# Fitting a helical minibinder to S-adenosylmethionine decarboxylase

The target is a bacterial S-adenosylmethionine decarboxylase proenzyme, the precursor of an enzyme in polyamine synthesis. Its site is mostly a face of beta strands, with hydrophobic, polar and charged side chains, bordered by loops.

Target sequence: MNALGRHALVELWDAKGLDRAELGEEALAECVKAVGATLLDTRFVRFPNGGYSGVCILAESHVTIHTWPEHGYAAVDIFSCGPRMDIAAGLEVLKKYFEPGHVQVVEVRRGIVS

The binder has 74 residues and meets this face with two helices.

Starting binder sequence: GRAEKNRKWLEGFEEFLDMVEDAARILGNPMSKAALVANAYRLYLMSLEILKDAESRRKAREIFERFLERMRAQ

Co-folded model of the target and the binder:
Amino acid sequence: MNALGRHALVELWDAKGLDRAELGEEALAECVKAVGATLLDTRFVRFPNGGYSGVCILAESHVTIHTWPEHGYAAVDIFSCGPRMDIAAGLEVLKKYFEPGHVQVVEVRRGIVS
Amino acid sequence: GRAEKNRKWLEGFEEFLDMVEDAARILGNPMSKAALVANAYRLYLMSLEILKDAESRRKAREIFERFLERMRAQ
């Protein structure tokens, strides 16, 4: 990978577990393990509509989630400015936990070095 | 009621912004900071779907504006 920063924007549609923050915490912890990163800290907040938001702090990287159970939608951002990550492996974990009907991934590379 | 739900939503929003502020400080690099701020802004935009009254929306905007000031001061 010839980039200083890499940002995967994962869209999960028609997903399950979007109102269970404990599921989200487990899903992200396993996702972090699957991409090959070490989890330093995790923080989650629950909202009264049942949705939740969370941030996982990795060494020079982070993962975030926001869920909208009323839309069956979750946004997961995997951002790396350091160690290489196996994004595909992480995506498979997210599919396992959230069982989405449709997934979209946009990948942005920053600081491309040739 | 709705008023209580809105208050709890605003509390969660402010808590998430605090979490983002801490994450940005720990990570210490401009690209992560920019990504985290953009991420927080997406949650603020969702407030327009959740908070239907003008006063609650005004509070969410003020909370977000103060967060932006704190992020600049880092």

All structures and binding effects here are computed, so experiments might show something different. Each mutant is made from, and compared with, the current lead, meaning the best design so far.

## The strand face and its borders

Problem: What does Phe16His, in the binder's first helix, do?

Solution: The mutant is predicted to bind more weakly. Phenylalanine rests against target Val45, Ser53, Gly54 and His66, whereas histidine keeps only Ser53 and His66. A smaller, more polar ring probably covers this patch less well.

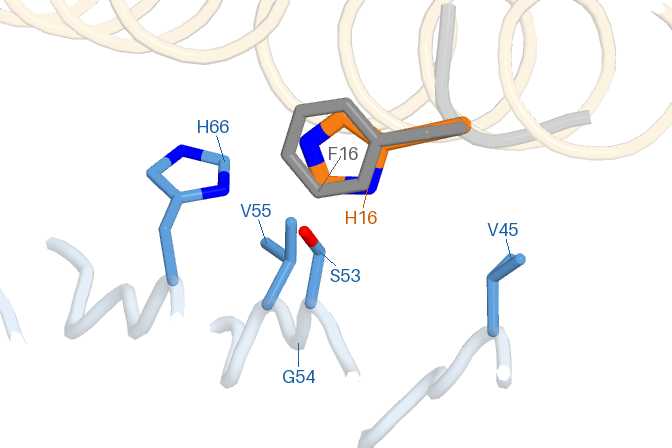
Phe16His, with the old side chain gray, the new one orange, and target Val45, Ser53, Gly54, Val55 and His66 blue. The close-ups each come from a single predicted structure, whose polar contacts are dashed; the text follows the consensus of the predictions, so the two can differ.

Problem: How does Glu15Phe, one position earlier, fare?

Solution: It scores below the current lead. Glutamate lies against target Val45, but the mutant docks differently, with phenylalanine only grazing target His62 and Cys81. Because the whole pose changes, no single contact explains the loss.

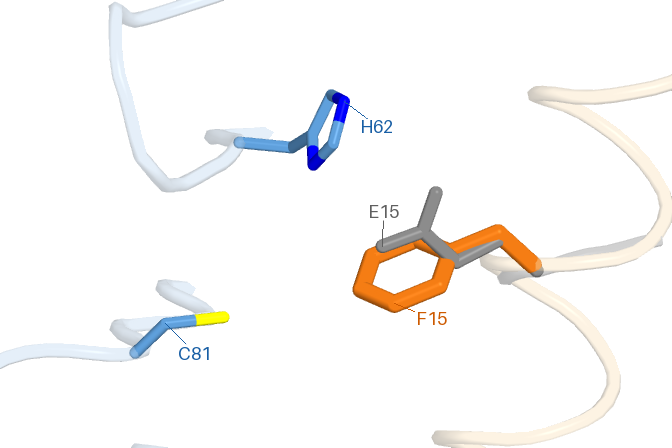
Glu15Phe near target His62 and Cys81, with the old binder laid onto the new pose.

Problem: Does enlarging a first-helix ring with Phe13Trp matter?

Solution: Predicted affinity is about the same. Either ring only brushes target Phe47, suggesting a peripheral position. Binder Leu43 trades target Phe47 for Trp68, and the starting design remains the current lead.

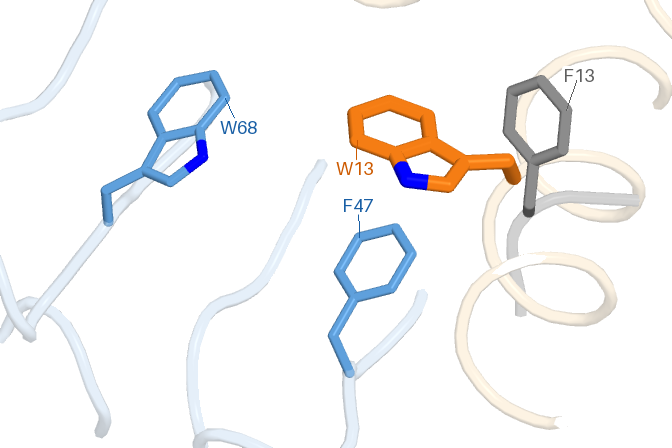
Phe13Trp with target Phe47 and Trp68.

Problem: What happens when Met31Glu puts a negative charge in the second helix?

Solution: Predicted affinity is higher, and this becomes the current lead. Methionine touches target Leu4, Phe79, Cys81 and Arg110, while glutamate keeps just Phe79 and Cys81. Packing does not explain the gain, though the acid may suit the positive charge of nearby Arg110.

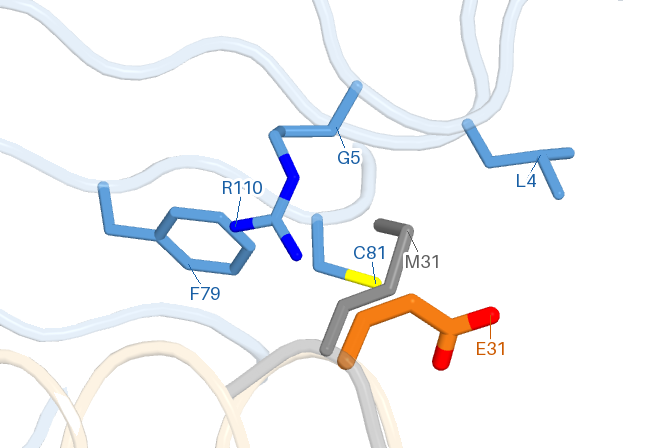
Met31Glu with target Leu4, Phe79, Cys81 and Arg110.

Problem: How does Phe16Asn, an amide in place of a ring, compare?

Solution: It scores below the current lead. Asparagine only skims target Val45, Ser53 and His66 and loses Gly54, so it seems too short and polar to replace phenylalanine.

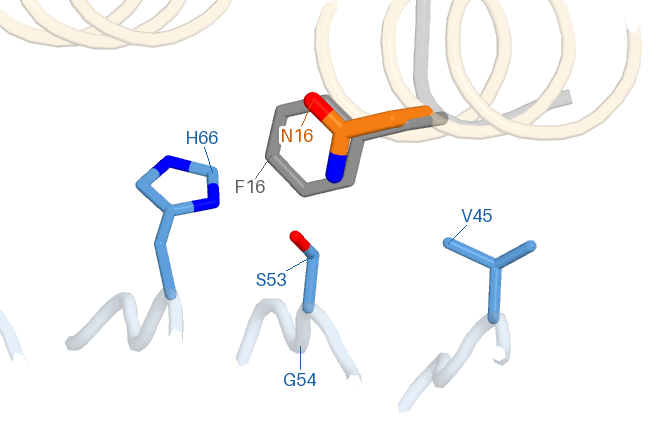
Phe16Asn with target Val45, Ser53, Gly54 and His66.

Problem: What follows from Glu15Trp in the first helix?

Solution: The mutant is predicted to bind far more weakly. Glutamate contacts target Val45, but the mutant cannot be placed reliably, so its contacts offer no explanation. Together with Glu15Phe, this suggests that the position tolerates aromatic bulk, or loss of its charge, poorly.

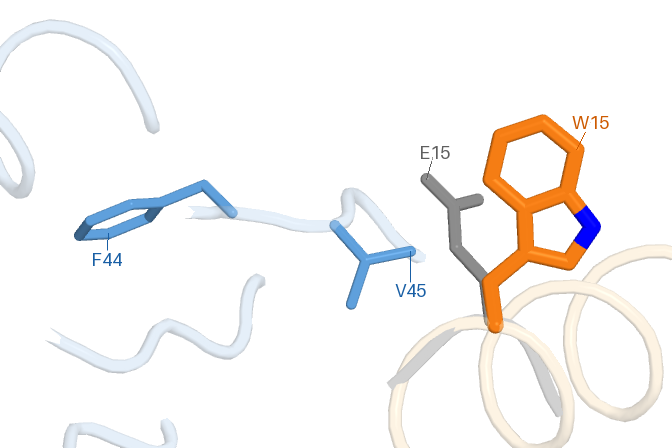
Glu15Trp near target Phe44 and Val45, with the mutant laid onto the earlier design's pose.

Problem: What does a small hydroxyl side chain do in Phe16Ser?

Solution: Predicted affinity is lower. Phenylalanine's close packing gives way to glancing contact with target Val45, Phe47 and Ser53. Binder Trp9 gains target Asn49 and binder Met19 gains target Val45, apparently without making up for the missing ring.

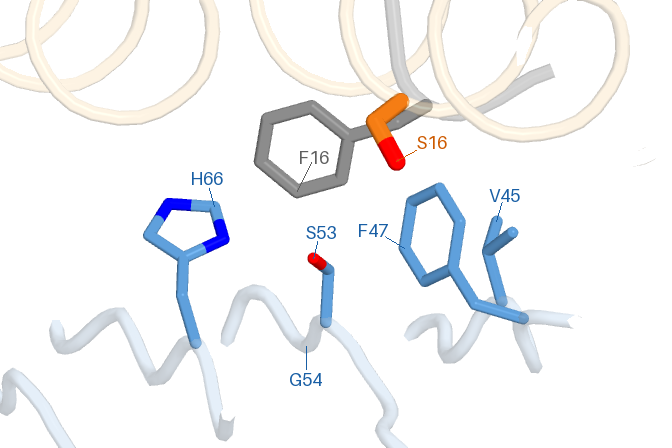
Phe16Ser with target Val45, Phe47, Ser53, Gly54 and His66.

## Around target His62, Ile57 and Arg43

Problem: How does the second helix take a positive charge with Leu36Lys?

Solution: The mutant scores far below the current lead. Both side chains lie against target His62, and lysine adds a hydrogen bond to it, while binder Phe16 loses target Val45. Partly burying a charge may cost much more than the hydrogen bond returns.

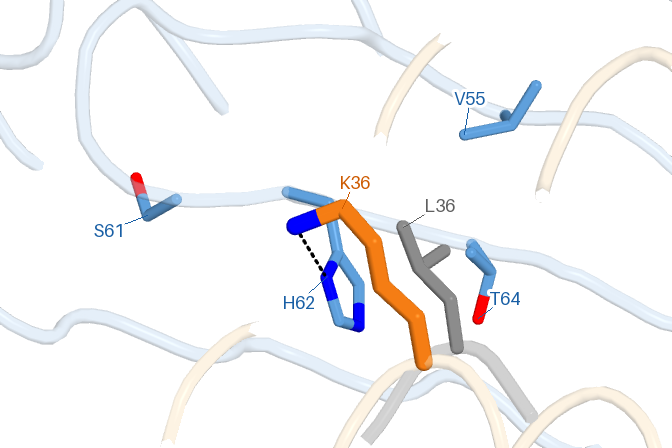
Leu36Lys with target Val55, Ser61, His62 and Thr64.

Problem: Does shortening a first-helix side chain with Ile26Val change anything?

Solution: Predicted affinity is essentially unchanged, and binder Ile26 stays. Both residues reach target Ile57, so the extra carbon appears dispensable.

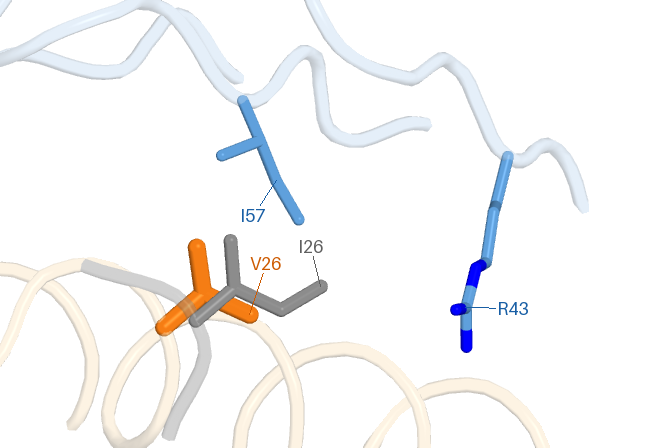
Ile26Val with target Arg43 and Ile57.

Problem: What comes of Met19Trp, midway along the first helix?

Solution: Predicted affinity is far lower. Methionine meets target Arg43, Phe44 and Val55. Tryptophan drops Phe44 and spreads onto target Asp41, Thr42 and Ile57, while the salt bridge from binder Asp22 to target Arg43 disappears. The bulky ring probably crowds this region, despite touching more of it.

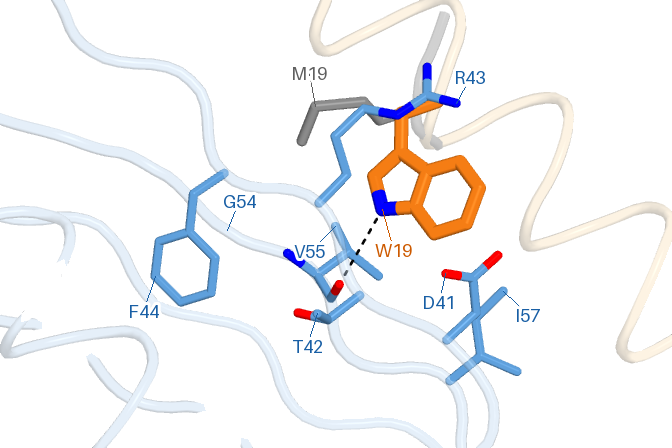
Met19Trp with target Asp41, Thr42, Arg43, Phe44, Val55 and Ile57.

## The target's Pro48 loop and adjoining strands

Problem: What is the effect of Lys8Gln, early in the first helix?

Solution: It scores about level with the current lead and is not kept. Glutamine settles against target Pro48, which lysine hardly reaches, but that brings no clear benefit here.

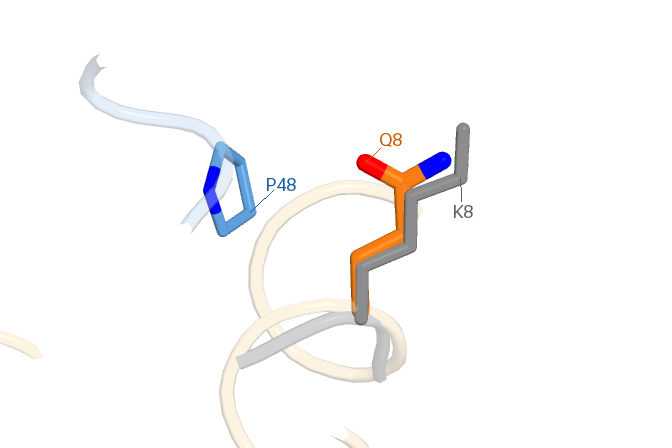
Lys8Gln with target Pro48.

Problem: How does a branched side chain fare in Met19Ile?

Solution: The mutant is predicted to bind more tightly and becomes the current lead. Isoleucine keeps target Arg43 and Val55 and gives up Phe44, while binder Phe16 gains target Val55. A compact hydrophobic residue may fit these strands better than flexible methionine. The new Phe16 contact cannot be the whole reason, since Met19Trp produces it too.

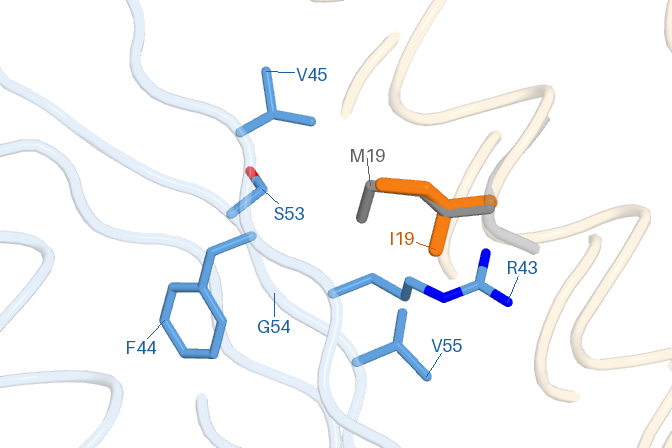
Met19Ile with target Arg43, Phe44, Val45 and Val55.

Problem: What does added bulk do later in the first helix, with Ala23Leu?

Solution: Predicted affinity holds about steady, and alanine stays. Leucine keeps alanine's contact with target Ile57 and adds His62, and binder Glu49 reaches target Trp68. However, binder Ile26 and Leu27 both leave Ile57, and binder Asp22 loses its salt bridge. Gains and losses plausibly cancel.

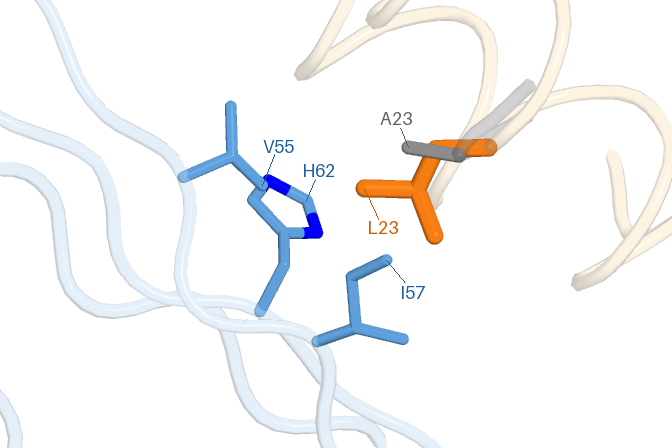
Ala23Leu with target Val55, Ile57 and His62.

Problem: What if Gly12Tyr adds a ring to the first helix?

Solution: The mutant scores about the same and is set aside. Glycine scarcely meets target Val45 and Phe47, whereas tyrosine lies against both and against Pro48. The contacts do not explain why this extra coverage earns nothing.

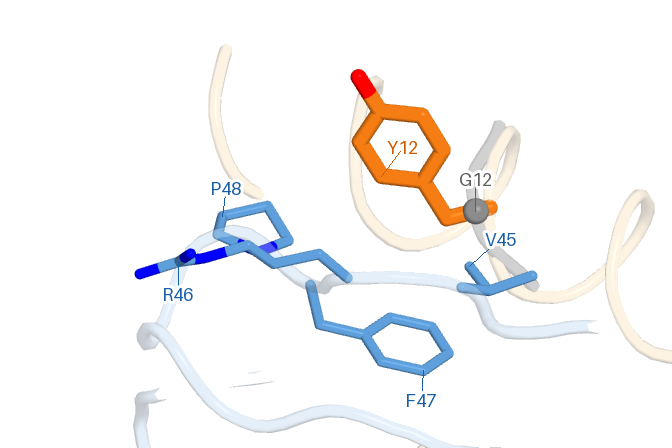
Gly12Tyr with target Val45, Arg46, Phe47 and Pro48.

Problem: How does Trp9Ile, a turn earlier, compare?

Solution: It is predicted to bind more weakly. Tryptophan spans target Phe47 and Pro48, but isoleucine reaches only Pro48. Losing the contact between aromatic rings is the likely cost.

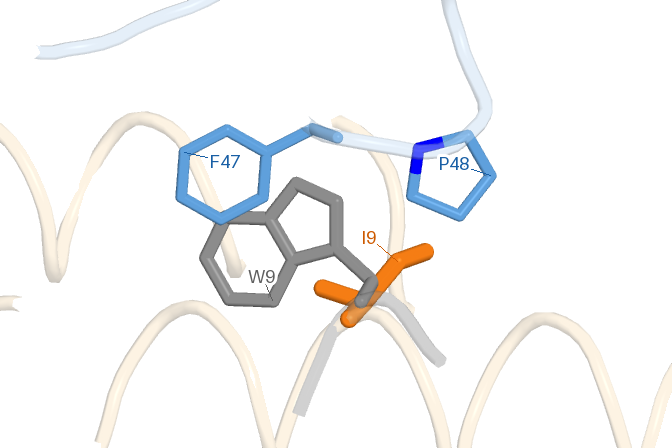
Trp9Ile with target Phe47 and Pro48.

Problem: What does Lys8Gln do now that the binder carries Ile19?

Solution: It scores above the current lead and takes its place. Glutamine again closes onto target Pro48, while binder Glu31 loses target Phe79. The same Pro48 contact brings no clear gain alongside binder Met19, so the benefit may depend on the surrounding sequence or reflect variation between predictions.

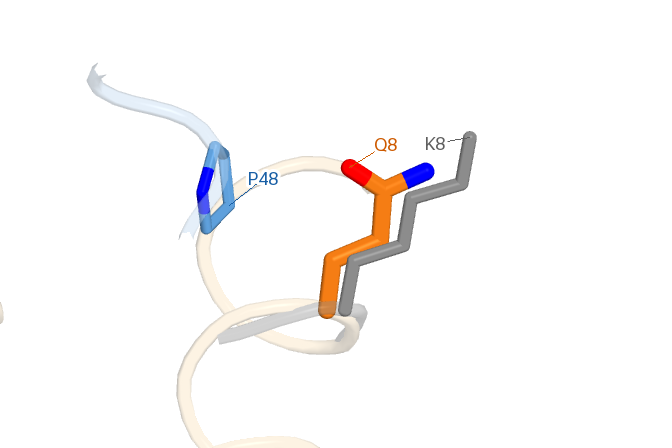
Lys8Gln beside target Pro48.

Problem: How does Ala23Val fare in the first helix?

Solution: Predicted affinity is lower. Valine adds target Val55 to alanine's Ile57 contact, binder Phe16 gains target Val45, and binder Leu27 loses Ile57. Leucine is larger and causes that same loss without a net penalty, so valine's branching next to the backbone, which suits helices less well, may be responsible.

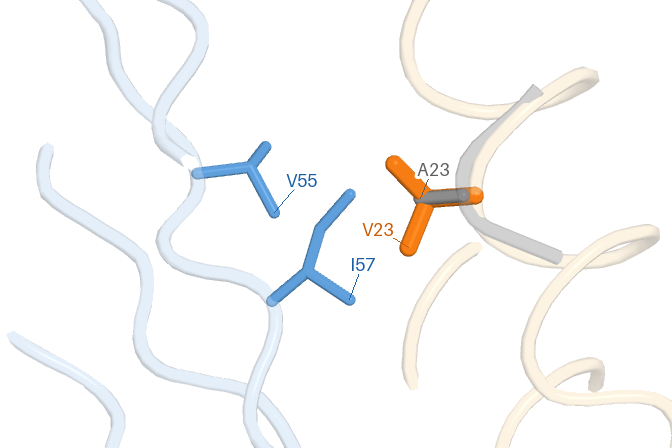
Ala23Val with target Val55 and Ile57.

Problem: What happens with Ile19Tyr, a turn back along the helix?

Solution: The mutant scores below the current lead. Tyrosine keeps target Arg43 but exchanges Val55 for Val45. Binder Phe16, Leu27 and Glu31 gain target Val45, Ser61 and Phe79, respectively, without rescuing it. As with tryptophan, a large ring seems to fit here less well than an aliphatic side chain.

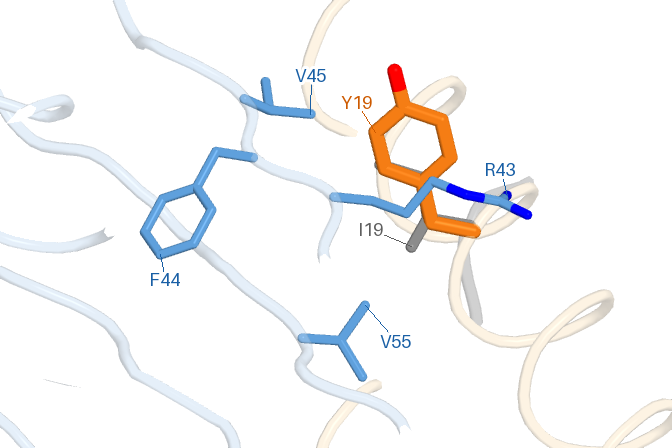
Ile19Tyr with target Arg43, Phe44, Val45 and Val55.

## The whole interface

The best design carries Lys8Gln, Met19Ile and Met31Glu. It is predicted to bind far more tightly than the start, with a confidently modelled interface.

Final binder sequence: GRAEKNRQWLEGFEEFLDIVEDAARILGNPESKAALVANAYRLYLMSLEILKDAESRRKAREIFERFLERMRAQ

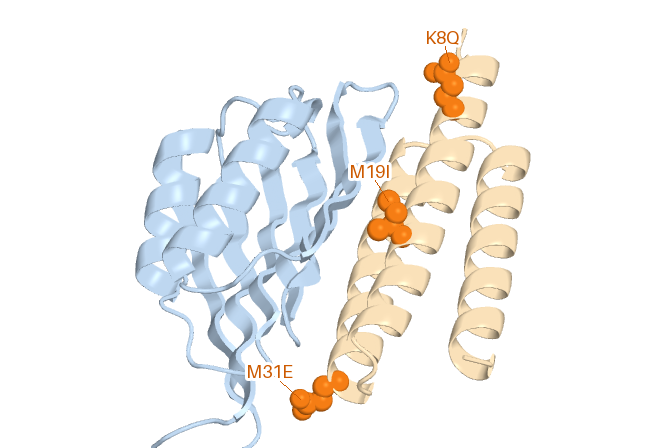
The final complex, with the target pale blue, the binder pale orange, and side chains that differ from the start as orange spheres.

On the binder's first helix, the predictions favor aromatic rings at particular places: Trp9 against target Phe47 and Pro48, and Phe16 over target Ser53, Gly54, Val55 and His66. They prefer compact, hydrophobic Ile19 against target Arg43 and Val55. Binder Glu15 is worth retaining beside target Val45, Ala23 suffices beside target Ile57, and Gln8 can help at target Pro48.

On the second helix, they favor uncharged Leu36 against target His62 and acidic Glu31, which forms a salt bridge with target Arg110 in the final model. Binder Asn39 hydrogen-bonds to target Thr64, His66 and Asp77, and binder Arg42 pairs with target Glu11 and Asp77, although no mutant tests either position.

The predictions argue against aromatic residues at binder positions 15 and 19, smaller polar ones at 16, isoleucine at 9, valine at 23 and lysine at 36. On this target they favor side chains of suitable shape and charge over those that simply touch more of the surface.